Editing a minibinder against an archaeal AbiEii/AbiGii toxin family protein

The site on this target, an archaeal nucleotidyl transferase of the AbiEii/AbiGii toxin family, posed a problem of mixed chemistry. Its helices and loops placed greasy side chains beside acidic and basic ones, and covering nonpolar surface can be costly if it also strips water from unpaired charges.

Target sequence: MIRITNTIEYDETRRIIKVRKEKLTMEDTIALAFSRILEKENVRYAIVAGYVALLFGRSRRSDDVDFIIENISLGKFASLCEKLFKAGFKFLHSNEKTLETVRMAYHSLEKGDRIRFTFGEYPIPNVEMKFATTRLDKISIEESMMIHVNEDVLRISPLELQIAYKLYLGSEKDVEDARFLYKLFKNILDGEKLSKWCRLLDVNLKCLES

Starting 70-residue binder: MTRAEKDLKNLRDHLAELRKTIASGDKELTAGIASFTRSSIEDYRQYYPEEVENDPEIQEVIARLDRLMS

Here is the predicted structure of the unmutated complex.
Amino acid sequence: MIRITNTIEYDETRRIIKVRKEKLTMEDTIALAFSRILEKENVRYAIVAGYVALLFGRSRRSDDVDFIIENISLGKFASLCEKLFKAGFKFLHSNEKTLETVRMAYHSLEKGDRIRFTFGEYPIPNVEMKFATTRLDKISIEESMMIHVNEDVLRISPLELQIAYKLYLGSEKDVEDARFLYKLFKNILDGEKLSKWCRLLDVNLKCLES
Amino acid sequence: MTRAEKDLKNLRDHLAELRKTIASGDKELTAGIASFTRSSIEDYRQYYPEEVENDPEIQEVIARLDRLMS
Repeated sequence: MIRITNTIEYDETRRIIKVRKEKLTMEDTIALAFSRILEKENVRYAIVAGYVALLFGRSRRSDDVDFIIENISLGKFASLCEKLFKAGFKFLHSNEKTLETVRMAYHSLEKGDRIRFTFGEYPIPNVEMKFATTRLDKISIEESMMIHVNEDVLRISPLELQIAYKLYLGSEKDVEDARFLYKLFKNILDGEKLSKWCRLLDVNLKCLES
Repeated sequence: MTRAEKDLKNLRDHLAELRKTIASGDKELTAGIASFTRSSIEDYRQYYPEEVENDPEIQEVIARLDRLMS
């Protein structure tokens, strides 16, 4: 067990990051609720993008939590949607819980587009979801890391890939997130993997040291 | 169209889709559509219990869902 902070530990034997939170954010709540349903339905996934930094303590908010899920059939997607609706998720742009809206959402996913769900009465944050379409998407799922948030679980894309990808995106916010994650997890990051991702994405590791 | 008329239409569309799916022989699609249809009927029964109880088409589908999902 490697201590990262007073509230974050790494179990290197199981390759699990453990986060203790006294109070969950709305982003945490939505991420855990959606993840629980994906797990119960045996749909592989990884959480990516901005929420991951928030999970580990960045003091900013996000309008969404981004999921990449494995490609699934329309039948499995319909079953997934039924469980999501029962749990209080709704499509962002349609309150109709019909086969027509499910088929339309599936069609969008097949084209590589993202779809969005709201949770409960809250218009934000929402879940944004896509099928894995790129090689990086598939690797994010295949090499996902399990995170324990108190008694709950979720999965994120590998930290090395997230850091490199945030540098690739290159916005001020993304670079700040990448530096935050790098500094926080430097003792457990695989430097060889991080370097390989940076070369693949044509980004300079020096940005992490400024 | 009233809310009740819209809800009835949506339910009937679900039933028609389930029938097509069963006829196709695609078992995974049928299981997913059946699960979704059962939830729709449960919601519909909550708001329109007499319509559910008195419609032989809806009752036939309920019986079929019980067989498919048992």

All structures and binding changes described here were computed, and none was measured in the lab. Each trial edited the best binder so far, called the reference, and was compared with it. The first reference was the starting design, which could not be placed on the target with confidence.

Trial 1 changed S to T at position 40, in the binder's second helix. Relative to the reference, this made an approximately equivalent predicted binder. T40 added a methyl group while keeping the hydroxyl, but formed no consistent contact with the target. The edit was not kept.

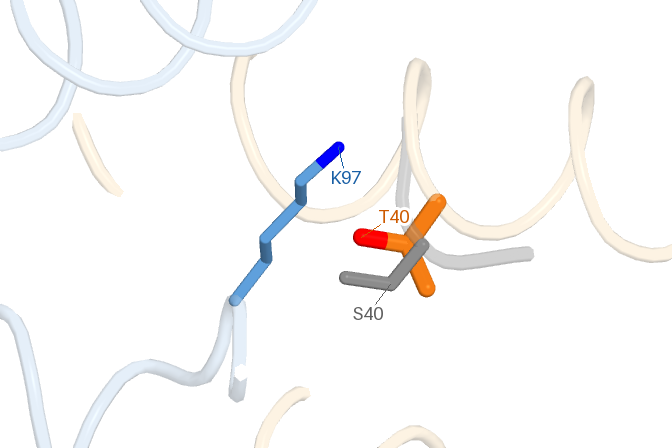
S to T at position 40 near target K97, with the old side chain gray, the new one orange and target residues blue. The close-ups each come from a single predicted structure, whose polar contacts are dashed; the text goes by what most predictions agree on, which may be fewer bonds.

Trial 2 combined E to Q at position 28 with E to P at position 42. Of the two designs, the better predicted binder was the reference, which stayed. Both edits removed negative charge from helix 2, and proline may have disrupted its backbone hydrogen bonds. Neither design had a reliable pose, so contacts offered no explanation.

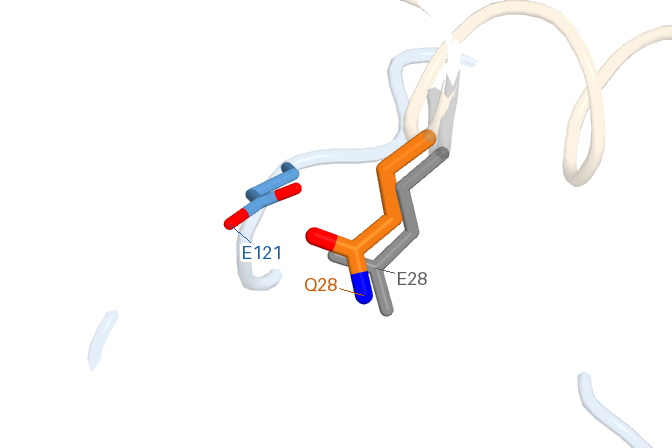
E to Q at position 28 near target E121, with the old binder laid onto the new pose.

Trial 3 paired N to G at position 10 with E to A at position 28. With these applied, predicted binding was reduced, and both were dropped. Glycine may have loosened helix 1, while alanine removed a charge from helix 2. The placement remained uncertain, and the two effects could not be separated.

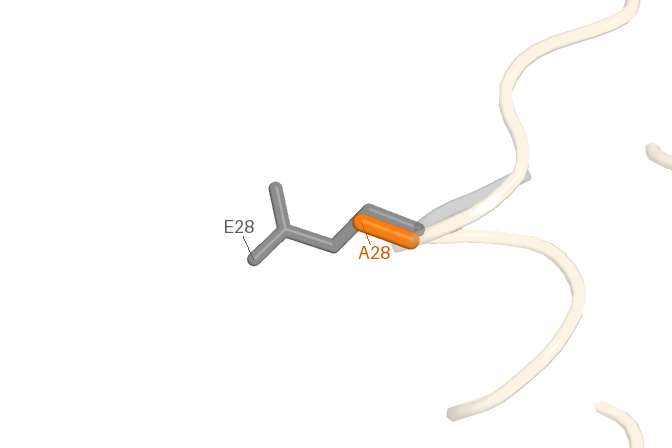
E to A at position 28, with the old binder laid onto the new pose and no target residue close enough to draw.

Trial 4 changed R to Q at position 19, in helix 1. Adding this edit was expected to make binding tighter, and the variant became the reference. Its pose was now clear enough to read, yet Q19 had no persistent partner on the target. Removing a positive charge may have helped indirectly, but the contacts did not show how.

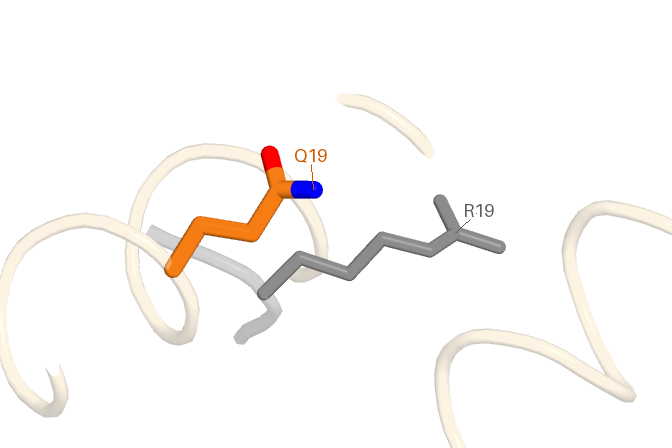
R to Q at position 19, with no target residue close enough to draw.

Trial 5 made two edits in helix 2, E to N at position 28 and S to K at position 35. They made the binder a much poorer predicted partner than the reference and were discarded. Binder E28 had grazed target S73, G75 and K76, while binder S35 had lightly met target S79, E82 and K83. The variant had no dependable pose. Losing an acid near K76 or bringing a long cation near K83 could each have been responsible.

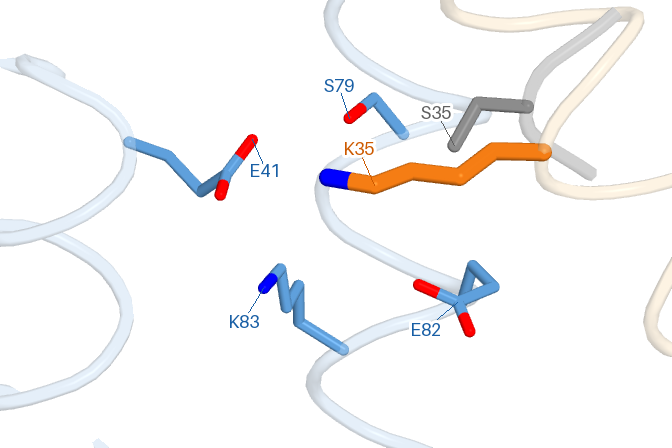
S to K at position 35, with target E41, S79, E82 and K83.

Trial 6 combined K to L at position 9 with E to H at position 17, both in helix 1. The reference was predicted to be the better binder of the two and was retained. Binder K9 had just reached target E100, and binder E17 had rested against target L99 while forming a salt bridge with R103. The edits removed two complementary charges, which may explain why the pose became uncertain.

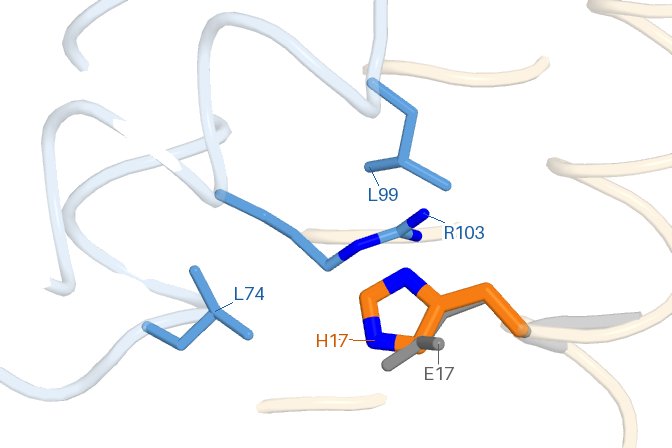
E to H at position 17 with target L74, L99 and R103, the variant laid onto the earlier design's pose.

Trial 7 changed S to K at position 39 alone. With this applied, modelled binding was greatly reduced, and the edit was dropped. Binder S39 had sat against target E82, so lysine might have seemed a natural partner. Instead, the binder could no longer be placed reliably, suggesting that a small side chain mattered more here than an opposite charge.

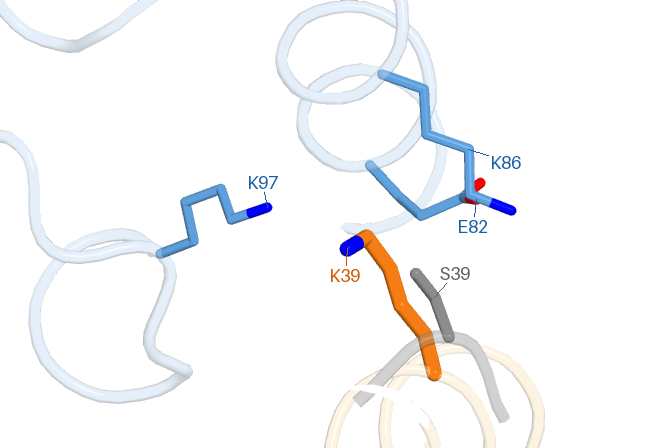
S to K at position 39 with target E82, K86 and K97, the variant laid onto the earlier design's pose.

Trial 8 changed N to L at position 10. This was expected to make binding weaker, so asparagine stayed. Binder N10 had lain against target T98 and hydrogen bonded to the backbone of L99, whereas the variant's placement was doubtful. Leucine is similar in size but has no polar group. The glycine tried earlier also lacked the side-chain amide, consistent with that hydrogen bond being useful.

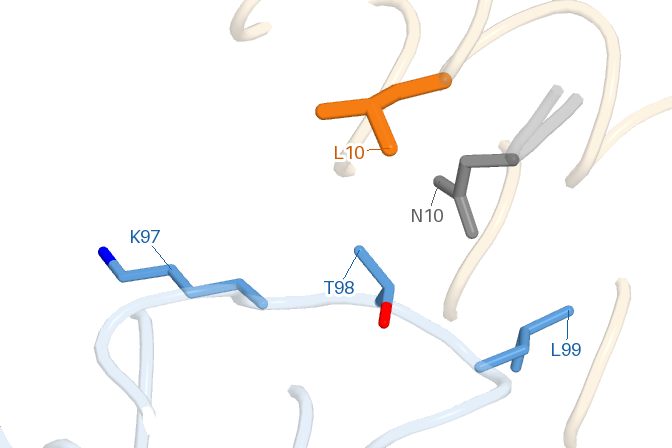
N to L at position 10, with target K97, T98 and L99.

Trial 9 paired H to F at position 14 with D to Y at position 43. Relative to the reference, the result was a far poorer predicted binder, and it was set aside. Binder H14 had leaned on target L99, while binder D43 had no lasting contact. With both aromatic replacements, the pose became unreliable. Phenylalanine might have suited a leucine neighbor, but its effect could not be separated from that of the tyrosine.

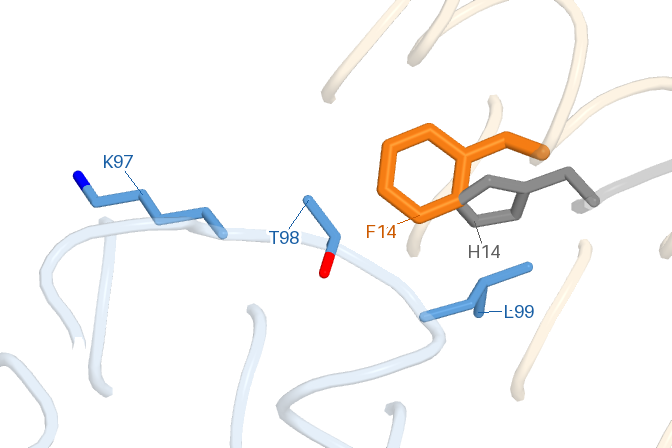
H to F at position 14, with target K97, T98 and L99.

Trial 10 changed F to R at position 36, in helix 2. Of the two designs, the reference was by far the better predicted binder and remained in place. Binder F36 had nestled among target E82, F85, T98, L99 and V102, a largely nonpolar patch. Arginine left no trustworthy pose, probably because a flexible, charged side chain could not replace a hydrophobic ring there.

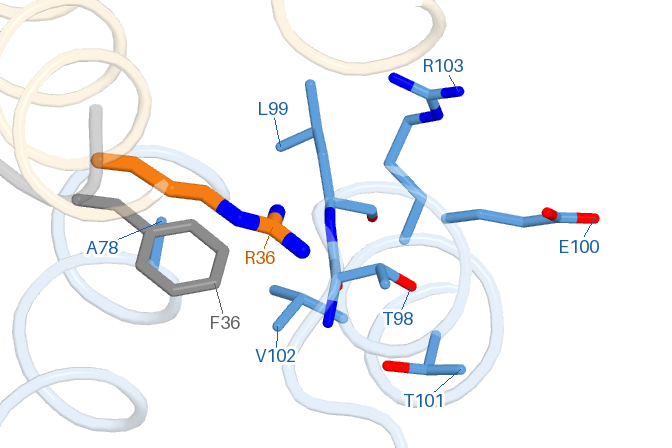
F to R at position 36 with target A78, T98, L99, E100, T101, V102 and R103, the variant laid onto the earlier design's pose.

Trial 11 combined L to F at position 29 with F to Y at position 36. With these applied, predicted binding fell sharply, and neither was kept. Binder L29 had touched target L74, and binder F36 had occupied its nonpolar patch, but the variant could not be positioned with confidence. A larger residue at 29 may have crowded the interface, or the tyrosine hydroxyl may have been buried without a partner.

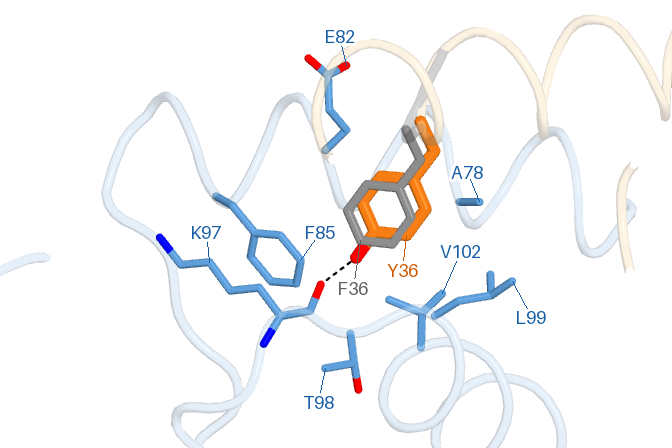
F to Y at position 36, with target A78, E82, F85, K97, T98, L99 and V102.

Trial 12 changed D to I at position 7, in helix 1. This was expected to make binding much tighter, and it was carried forward. Neither residue at 7 held a regular contact with the target. Further along the helix, however, binder D13 gained contact with target L99 and a salt bridge to R103. Aspartate is a poor fit within a helix, so replacing it may have steadied this segment and helped position D13.

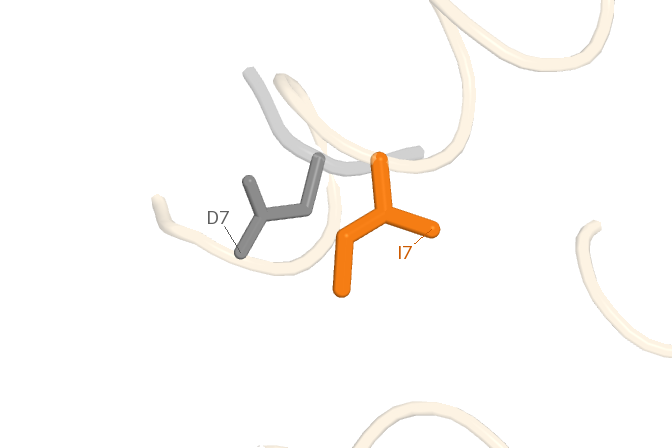
D to I at position 7, with no target residue close enough to draw.

Trial 13 paired T to V at position 21 with L to A at position 29. Together they made a far better predicted binder than the reference and were both adopted. Position 21, in helix 1, stayed out of stable contact. Binder L29 had pressed against target L74, whereas A29 only brushed G75, and binder I33 newly settled against G75. The smaller residue may have let helix 2 approach more closely, although V21 could also have contributed.

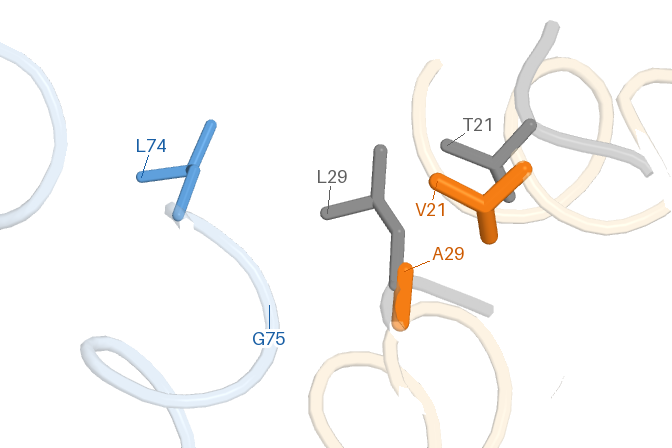
L to A at position 29 and T to V at position 21, with target L74 and G75.

Trial 14 changed I to K at position 22, in helix 1. Neither design was clearly the better predicted binder, so the reference stood. Neither side chain engaged the target consistently, which probably explains why so large a chemical change mattered so little.

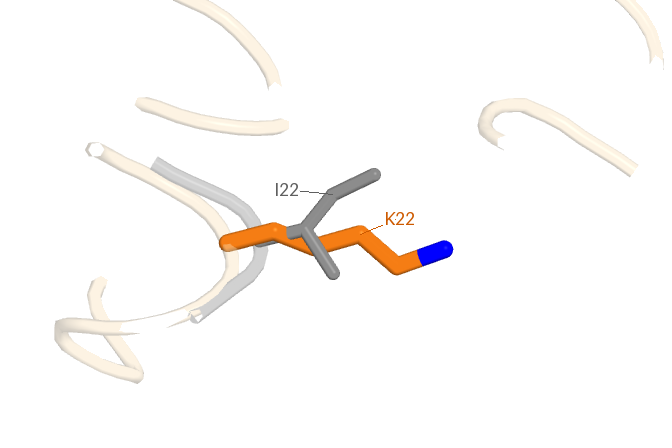
I to K at position 22, with no target residue close enough to draw.

Trial 15 combined A to S at position 29 with R to E at position 64. With these applied, predicted binding was enhanced, and the variant became the reference. Binder S29 exchanged alanine's faint contact with target G75 for a hydrogen bond to target S73, and binder E28 came to rest against target K76. Serine plausibly suited the spot by staying small while adding a hydroxyl. Position 64, in helix 4, had no regular target contact, but its charge reversal may have shared the credit.

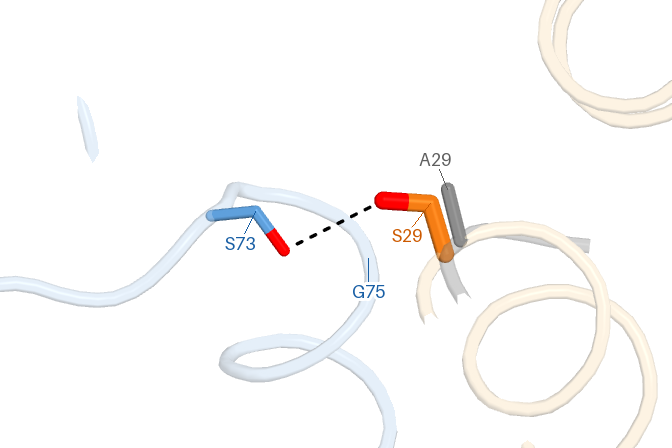
A to S at position 29, with target S73 and G75.

Trial 16 paired I to S at position 33 with S to N at position 39. Adding these was expected to make binding much weaker, and they were rejected. Binder I33 had covered target G75, and binder S39 had adjoined target E82. The variant lost its well-defined pose. Serine at 33 probably left a gap over the glycine, while asparagine at 39, like lysine earlier, may have been too large.

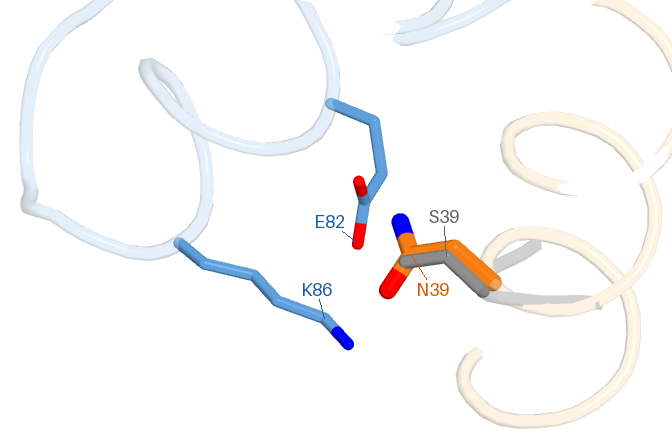
S to N at position 39, with target E82 and K86.

Trial 17 combined F to S at position 36 with E to Y at position 42. Relative to the reference, this made a much poorer predicted binder, and both edits were dropped. Binder F36 had contacted target A78, E82, F85, T98, L99 and V102, but S36 reached only A78. Binder S35 also lost its hydrogen bond to target K83. Position 42 had no consistent partner either way, so the emptied patch was the likelier cause, though this was not tested alone.

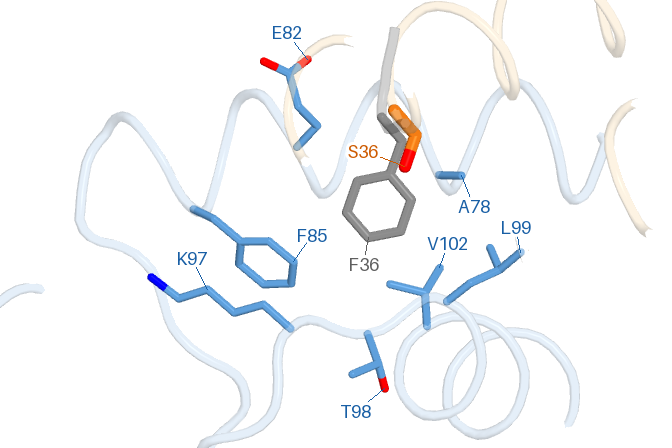
F to S at position 36, with target A78, E82, F85, K97, T98, L99 and V102.

Trial 18 changed D to P at position 13. The reference was much the better predicted binder of the two and was kept. Binder D13 had lain against target L99 and paired with R103, whereas P13 merely skimmed L99. The binder also lost the salt bridge from K9 to target E100, the hydrogen bond from N10 to the target L99 backbone, and the contact of E28 with target K76. Such widespread losses suggested that proline distorted helix 1 as well as removing a charge.

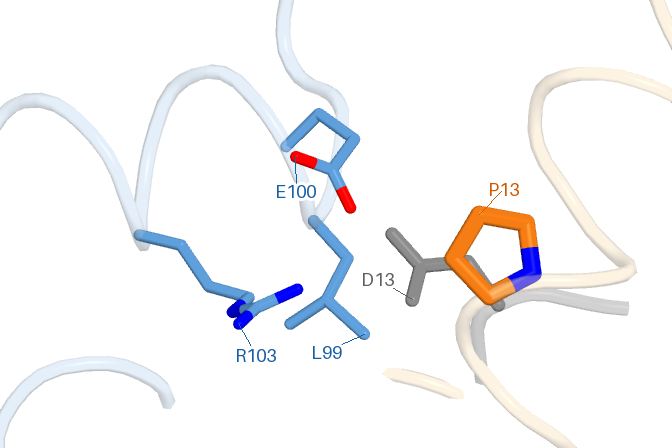
D to P at position 13, with target L99, E100 and R103.

The best design overall came from trial 15. It carried D to I at position 7, R to Q at position 19, T to V at position 21, L to S at position 29 and R to E at position 64. Its interface was modelled with confidence, and its predicted binding was far better than that of the start.

Final binder: MTRAEKILKNLRDHLAELQKVIASGDKESTAGIASFTRSSIEDYRQYYPEEVENDPEIQEVIAELDRLMS

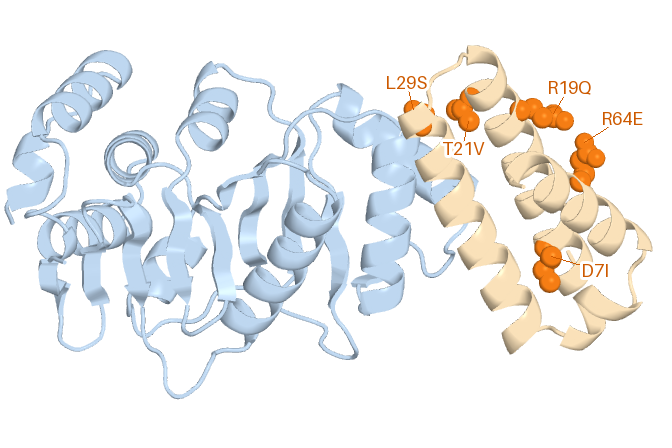
The whole final complex, with the target pale blue, the binder pale orange and side chains that differ from the start as orange spheres.

The predictions favored a hydrophobic anchor surrounded by matched polar groups. On binder helix 2, that meant phenylalanine at 36 against target F85, L99 and V102, and nonpolar I33 over target G75. Small hydroxyl-bearing residues suited the surroundings, with binder S29 bonding to target S73, binder S35 to target E82 and K83, and binder S39 beside E82. Binder E28 lay against target K76. On helix 1, the favored design offered acids at 13 and 17 for target R103, lysine at 9 for target E100, an amide at 10 for the target L99 backbone, and histidine at 14 against L99.

The predictions argued against arginine or lysine at 36 and 39 respectively, leucine at 10 and proline at 13. With less certainty, because the edits came in pairs, they also disfavored bulk at 29 and 35, shrinking 33 or 36, and removing the charges at 9, 17 and 28. Outside the interface, they favored isoleucine at 7 and glutamine at 19, so positions that made no direct contact with the target still deserved attention.